The target was a DUF1722 domain-containing protein from Bacillaceae, or possibly one domain of it. Its site was largely helical, mixing hydrophobic and aromatic side chains with charged ones, most of them basic. The binder was a nanobody of 123 residues.

Target sequence: MIKNRPLTWNEKQKLHPNYIDIIRHYEQVTKRPFMREELIVLKLLVEKAYPAQIKQTISRFQKNCPERFTSLSYIYRPVTNMFKNKRGN

Starting nanobody: QVQLQESGGGLVQAGSSLRLACAATGSISNFNLVGWYRQAPGKQRGMVAIIDEDDFEGYADSVKGRFTISRDNAKNTVYLQMNSLKPEDTATYYCHAFTDSDSPRPVEGDDYWGQGTQVTVSS

The predicted pose of the binder on its target:
Amino acid sequence: MIKNRPLTWNEKQKLHPNYIDIIRHYEQVTKRPFMREELIVLKLLVEKAYPAQIKQTISRFQKNCPERFTSLSYIYRPVTNMFKNKRGN
Amino acid sequence: QVQLQESGGGLVQAGSSLRLACAATGSISNFNLVGWYRQAPGKQRGMVAIIDEDDFEGYADSVKGRFTISRDNAKNTVYLQMNSLKPEDTATYYCHAFTDSDSPRPVEGDDYWGQGTQVTVSS
């Protein structure tokens, strides 16, 4: 059974610093814990964009429509469309 | 306008394999993130696997190494190959797809869900 729970401190410490940076921003902006399953989407996002671009989009979505921003999947296409011509990170 | 139809579920014994298919109708060529999710009774829906437009794949830890997501653009279909099934995999499996949207916020019509297909794994 899949268990969707907040990331533990130990799990966070094993992640690349760019992931930790985005996760910290997400928790600060949304006031919600970063859930373990959201790592799946985050790993795809960091393949497509720089951390600053991902953080900017998280902030914009949380500000504009917090009630519908229930998963990182919602920022996937906006991030990849905004930064489609940038490769490598 | 877009509809997702799951198929391939069933009742199987532990250790068996199943292949789920998510076929899209309508204007699907714009989907860029497609995933499989599952929900057991009394539980919240959980992410299983996702595939993007460049065929990058992501998996939940509980299924990594056993499940494989793939895309067949010619058939407008995304598949989930499920091997070494366990009773814990018992759930309704849903297909979920996001459209090609530049909206600065989530809006209705950004994503679509299928109706679900039941997978039951007996010991």

All structures here were computed models, and all binding outcomes were predictions drawn from them, not measurements. Numbering ran sequentially along each chain and followed no antibody scheme. Each mutant was made from the incumbent, the best design up to that point, and compared with it.

The first mutant combined D52N in CDR2 with D102Y in CDR3, and in a word its predicted binding was better. The starting design had no reliable placement on the target. Now the binder's Asn52 lay against the target's Leu44 and hydrogen-bonded to Tyr76, while its Tyr102 rested on Pro78, Asn81 and Met82. Trading carboxylates for neutral groups may have made these surfaces easier to bury, though neither mutation could be credited alone. The mutant became the incumbent.

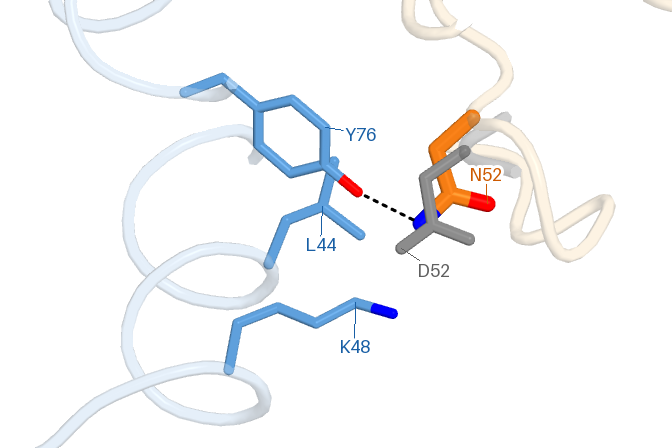
D52N beside the target's Leu44, Lys48 and Tyr76, with the old side chain gray, the new one orange and target residues blue. Each close-up shows one of several predicted models, with close polar atoms joined by dashes; a bond that most other predictions lack is treated as absent in the text.

With F56R in CDR2, the binder was predicted to bind more readily. Phe56 had leaned on the target's Lys43 and Leu44. Arginine formed a salt bridge with Glu47, which presumably outweighed the nearby positive charge of Lys43. Contact with Leu44 also passed from the binder's Asn52 to its Ile50. Arg56 was carried forward.

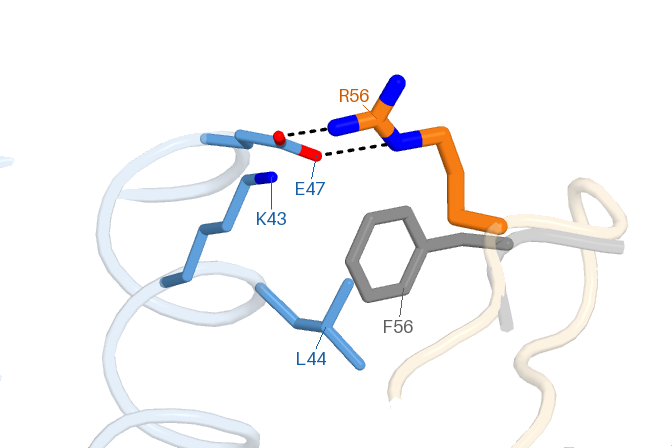
F56R with the target's Lys43, Leu44 and Glu47.

The CDR2 mutation I50F lowered predicted affinity. Ile50 had fitted against a hydrophobic patch formed by the target's Ile40, Val41 and Leu44. Phenylalanine kept the first two but lost Leu44, and the pose shifted, suggesting that a broad, rigid ring fitted poorly here. Ile50 stayed.

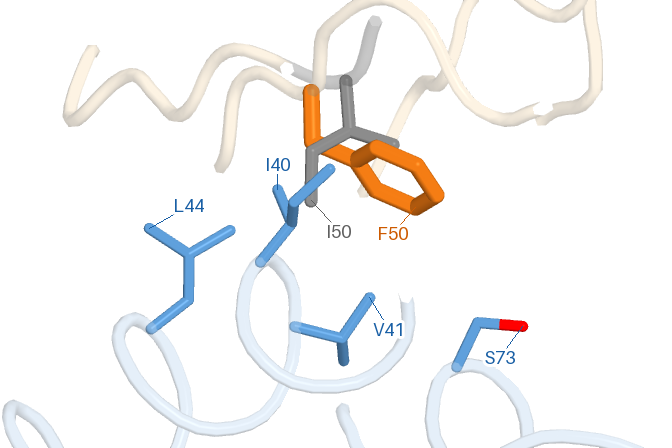
I50F with the target's Ile40, Val41, Leu44 and Ser73.

Next came N30D in CDR1 with V107L in CDR3, and modelled binding worsened. The binder's position 30 made no lasting contact as either residue. Val107 had formed a backbone hydrogen bond with the target's Arg68, whereas leucine packed against Phe61 and Arg68. The packing may have been a poor exchange for that bond, but an indirect effect of Asp30 remained possible. Neither was kept.

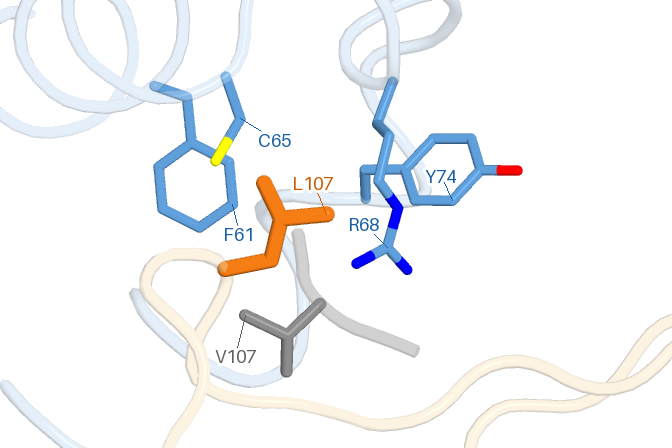
V107L near the target's Phe61, Cys65, Arg68 and Tyr74, with the old binder laid onto the new pose.

For L33E in CDR1 together with D54S in CDR2, the predicted verdict was far worse. The binder's Leu33 had packed against the target's Ser73 and Tyr76, and its Asp54 had paired with Lys48. The mutant had no dependable pose. It had both put a charge at a packing position and removed a salt bridge, and either could have done the damage. The incumbent stood.

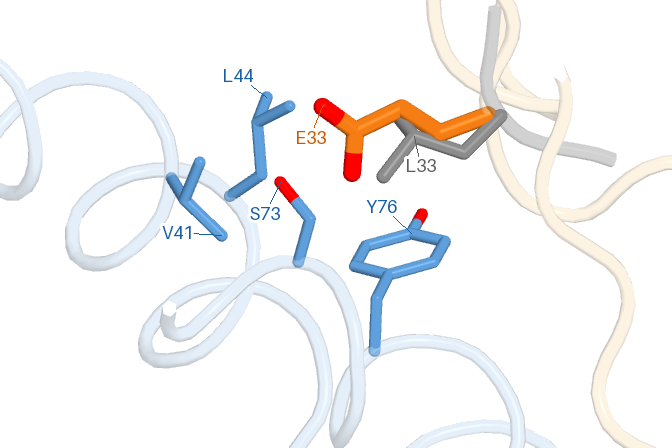
L33E near the target's Val41, Leu44, Ser73 and Tyr76, with the mutant laid onto the earlier design's pose.

Given N32D in CDR1 and the reversion N52D, the nanobody was expected to bind less readily. Its Asp32 gained a salt bridge to the target's Arg77 but lost the contact that asparagine had made with Tyr76. Its Asp52 still engaged Tyr76 and added a salt bridge to Lys48, while the binder's Arg56 now lay near Lys48 instead of Lys43. New ion pairs thus did not guarantee a gain, perhaps because carboxylates are costly to strip of water. Both asparagines stayed.

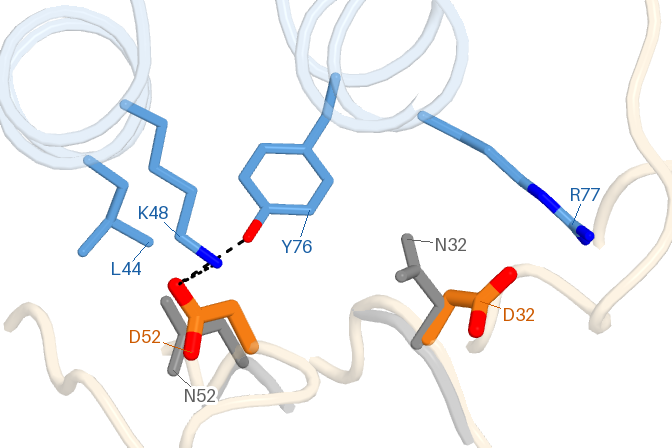
N52D and N32D with the target's Leu44, Lys48, Tyr76 and Arg77.

Together, E57A in CDR2 and V107Q and G109R in CDR3 raised predicted affinity. The binder's position 57 had no persistent contact before or after. Gln107 only grazed the target's Cys65 and Arg68, giving up the backbone hydrogen bond that valine had made. Arg109, replacing a glycine with no stable contact, brought a positive charge near Arg68. These contacts did not explain the gain, and they showed that the bond at 107 was dispensable in this combination. All three mutations entered the incumbent.

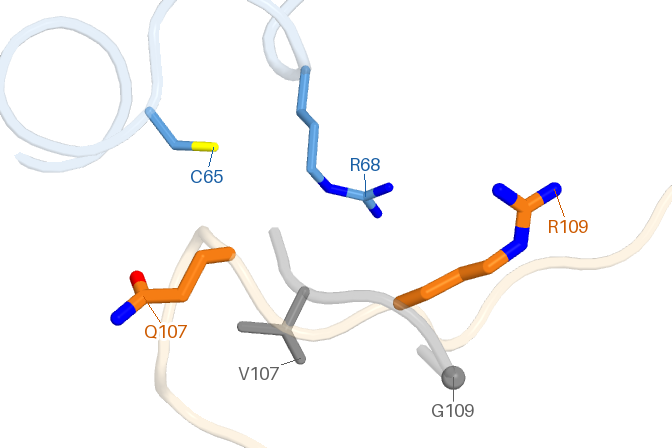
V107Q and G109R beside the target's Cys65 and Arg68.

When L33F was tried alone, computed binding worsened sharply. Leucine's packing against the target's Ser73 and Tyr76 gave way to a complex that could not be placed with confidence. Since phenylalanine is also hydrophobic, the position appeared to demand a particular size and shape as well. Leu33 was retained.

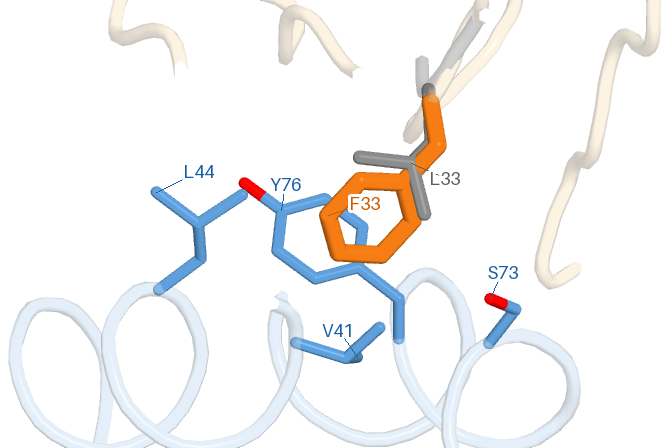
L33F near the target's Val41, Leu44, Ser73 and Tyr76, with the mutant laid onto the earlier design's pose.

The CDR3 pair R109Y and D111F could be summed up as worse in the prediction. Tyr109 removed the like-charge approach to the target's Arg68, made a backbone hydrogen bond with it, and packed on Arg77 and Pro78. The binder's Pro106 also reached Cys65, and its Gln107 gained a backbone bond to Arg68. However, Asp111 had held a salt bridge to Arg68 and a hydrogen bond to Tyr74, and phenylalanine preserved only the packing on Tyr74. Those polar losses plausibly outweighed the gains, and the mutant was dropped.

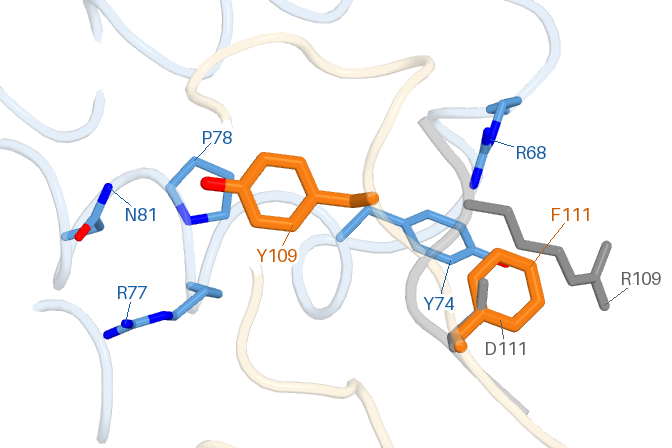
R109Y and D111F with the target's Arg68, Tyr74, Arg77, Pro78 and Asn81.

Carrying F98N in CDR3, the binder was modelled to engage the target less readily. Phe98 had covered the target's Ser73 and Tyr74, while asparagine offered a hydrogen bond to the Ser73 backbone instead. The binder's Arg38 picked up Met1, but its Arg109 moved away from Arg68 and its Asp111 lost the salt bridge there. The ring therefore seemed to support the surrounding loop as well as its own contacts. Phe98 stayed.

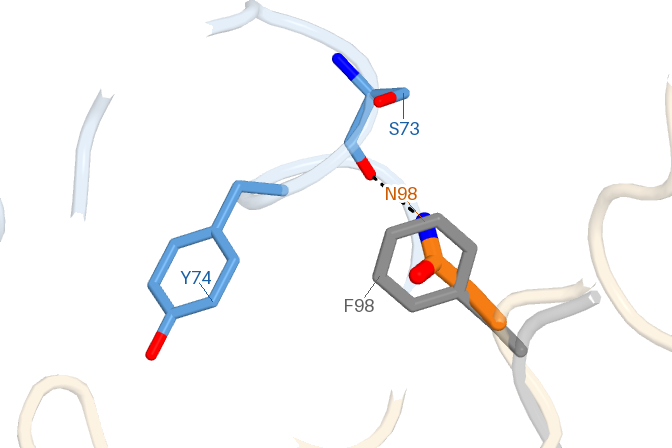
F98N with the target's Ser73 and Tyr74.

Combining L33S with N52D greatly lowered predicted affinity. No trustworthy pose remained, so neither Leu33's packing on the target's Ser73 and Tyr76 nor Asn52's hydrogen bond to Tyr76 had a clear successor. An earlier mutant had kept its pose with Asp52, which pointed toward the small, polar Ser33 without isolating it. The incumbent was unchanged.

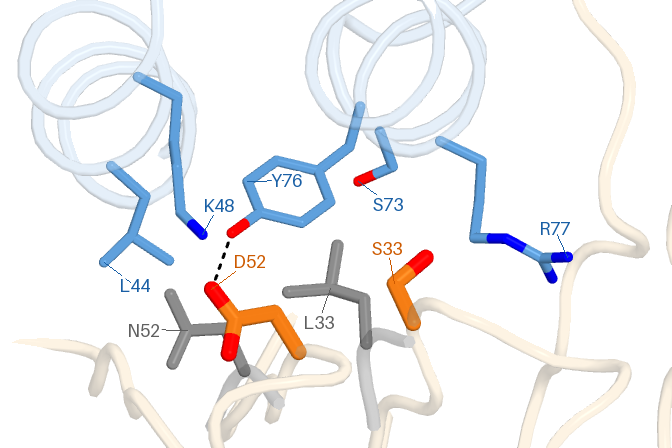
N52D and L33S with the target's Leu44, Lys48, Ser73, Tyr76 and Arg77.

The consequence of R109P with D110Y in CDR3 was weaker predicted binding. Pro109 merely brushed the target's Arg68, and Tyr110 exchanged aspartate's salt bridge with Arg77 for packing on Arg68 and Tyr74. The binder's Arg105 gained a backbone bond to Arg68, but its Pro106 left Phe61 and Asn64, and its Asp111 again lost Arg68. The loop had apparently rearranged at the expense of its charge pairing. Both mutations were discarded.

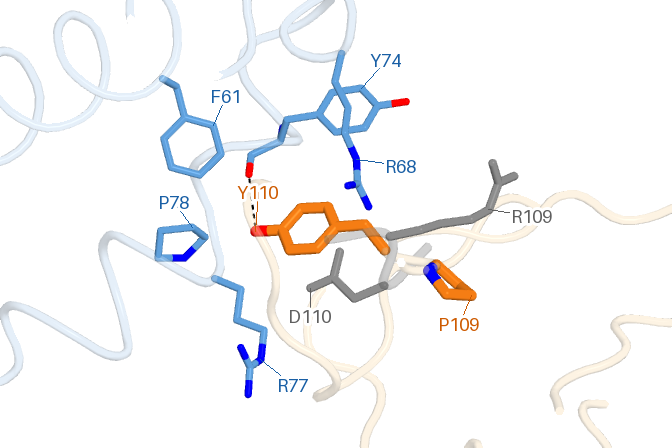
D110Y and R109P with the target's Phe61, Arg68, Tyr74, Arg77 and Pro78.

The one-word prediction for D55G with G58S in CDR2 was better. The binder's position 55 had no regular contact in either form. Gly58 had scarcely reached the target's Ile40, whereas serine hydrogen-bonded to its backbone and packed against Ile40 and Leu44. The binder's Ala57 also gained a backbone hydrogen bond to Lys43. A small hydroxyl side chain seemed well suited to the edge of this patch, although Gly55 may have helped the loop settle. This mutant became the incumbent.

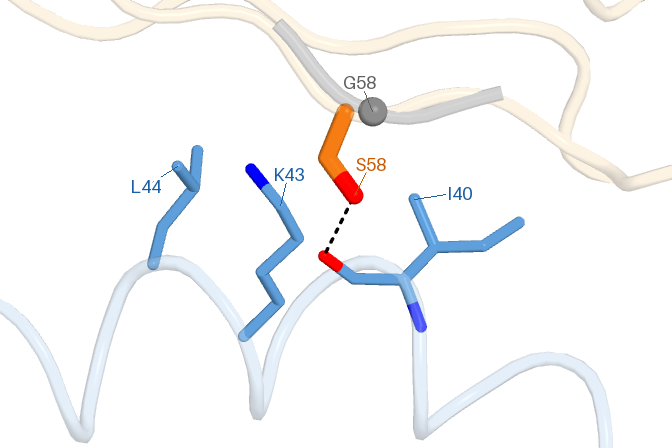
G58S with the target's Ile40, Lys43 and Leu44.

With I50M, the nanobody was expected to bind about as before. Methionine kept isoleucine's contacts with the target's Ile40 and Val41 but lost Leu44. Phenylalanine had lost that same contact and fared worse, so the difference may have lain in methionine's flexibility, or in the binder's Ser58 now covering Leu44. With nothing gained, Ile50 stayed.

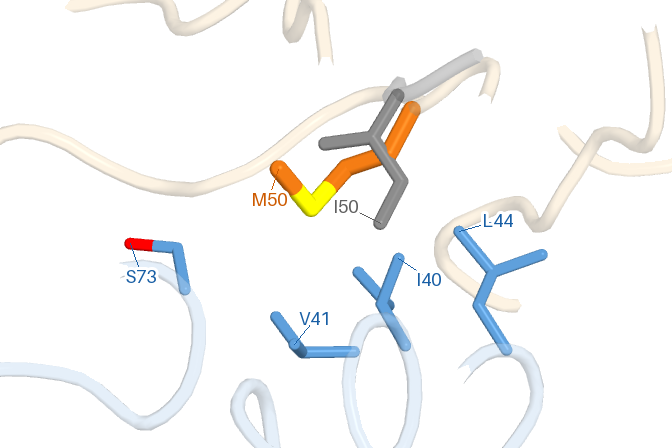
I50M with the target's Ile40, Val41, Leu44 and Ser73.

Pairing N32D with Q107L reduced computed affinity. The binder's Asp32 retained asparagine's packing on the target's Arg77 and added a salt bridge. Leu107 packed on Cys65, where glutamine had lightly touched both Cys65 and Arg68. These apparent gains left the decline unexplained, and neither mutation was adopted.

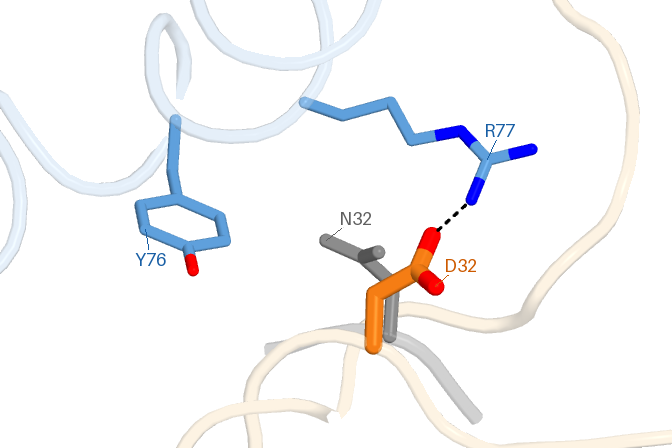
N32D with the target's Tyr76 and Arg77.

For the CDR3 mutations D100N, Y102R and R109Y, predicted binding worsened. Asn100 still touched the target's Arg77 but could not keep aspartate's salt bridge. Tyr102 no longer had a consistent contact in the incumbent, and arginine found none. Tyr109 again traded the like-charge approach for a backbone bond to Arg68, this time packing on Tyr74 and Arg77, while the binder's Glu53 lost its packing on Tyr76. The missing salt bridge was a plausible cause, though not an isolated one. The incumbent held.

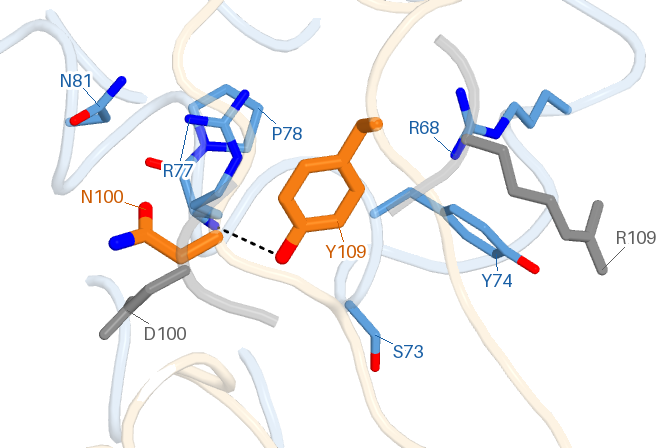
R109Y and D100N near the target's Arg68, Ser73, Tyr74, Arg77, Pro78 and Asn81, with the old binder laid onto the new pose.

Taken together, N32D, D100T and Q107L were predicted to be far worse. Asp32 bridged to the target's Arg77 and also touched Tyr76, while Leu107 only skimmed Arg68. Thr100 lay on Pro78 in place of aspartate's salt bridge to Arg77, and the binder's Thr99 and Ser101 both lost their backbone bonds to that arginine. New packing by its Tyr102 on Asn81, Pro104 on Phe61 and Asp110 on Tyr74 did not compensate. Since N32D with Q107L had cost less, the additional decline pointed to D100T and suggested that Asp100 organized this stretch of loop. The mutant was rejected.

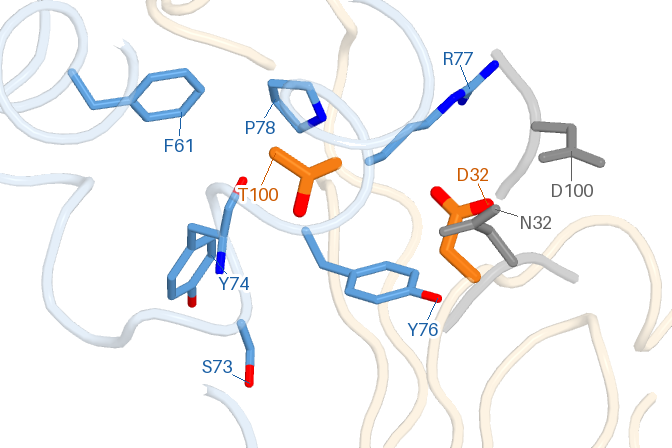
N32D and D100T with the target's Phe61, Ser73, Tyr74, Tyr76, Arg77 and Pro78.

The best design overall therefore carried D52N, D55G, F56R, E57A, G58S, D102Y, V107Q and G109R. It had a confidently modelled interface and was predicted to bind far better than the start.

Final nanobody: QVQLQESGGGLVQAGSSLRLACAATGSISNFNLVGWYRQAPGKQRGMVAIINEDGRASYADSVKGRFTISRDNAKNTVYLQMNSLKPEDTATYYCHAFTDSYSPRPQERDDYWGQGTQVTVSS

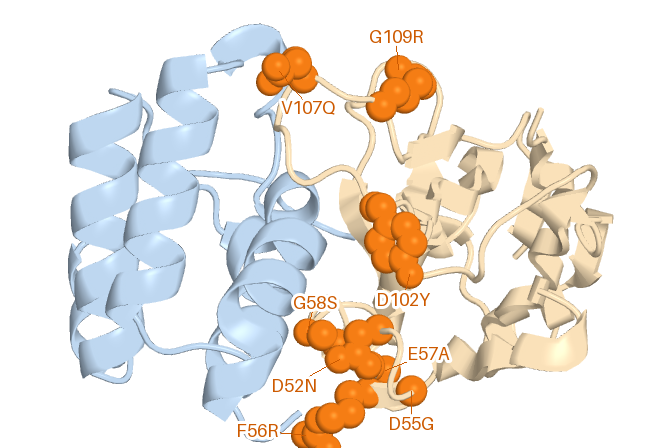
The whole final complex, with the target pale blue, the binder pale orange and side chains that differ from the start shown as orange spheres.

The predictions favored a binder that covered the target's Ile40, Val41 and Leu44 with aliphatic side chains: isoleucine or methionine at 50, alongside framework Met47 and a small polar Ser58. Against the target's Ser73, Tyr74 and Tyr76, they favored leucine at 33 and phenylalanine at 98, with neutral asparagines at 32 and 52 nearby.

Around this core, the favored charges were specifically placed. The binder's Glu53 and Asp54 met Lys48, Arg56 met Glu47, and framework Asp61 met Arg36. In CDR3, Asp100 held Arg77, and Asp111 held Arg68 and Tyr74. Arg109 was tolerated despite lying near a like charge.

The predictions argued against aromatic rings at binder positions 33 and 50 and a small polar residue at 98. Mostly on the evidence of combined mutations, they also disfavored polar residues at 33, added acids at 32 or 52, leucine at 107, and giving up the aspartates at 100, 110 and 111 for extra packing.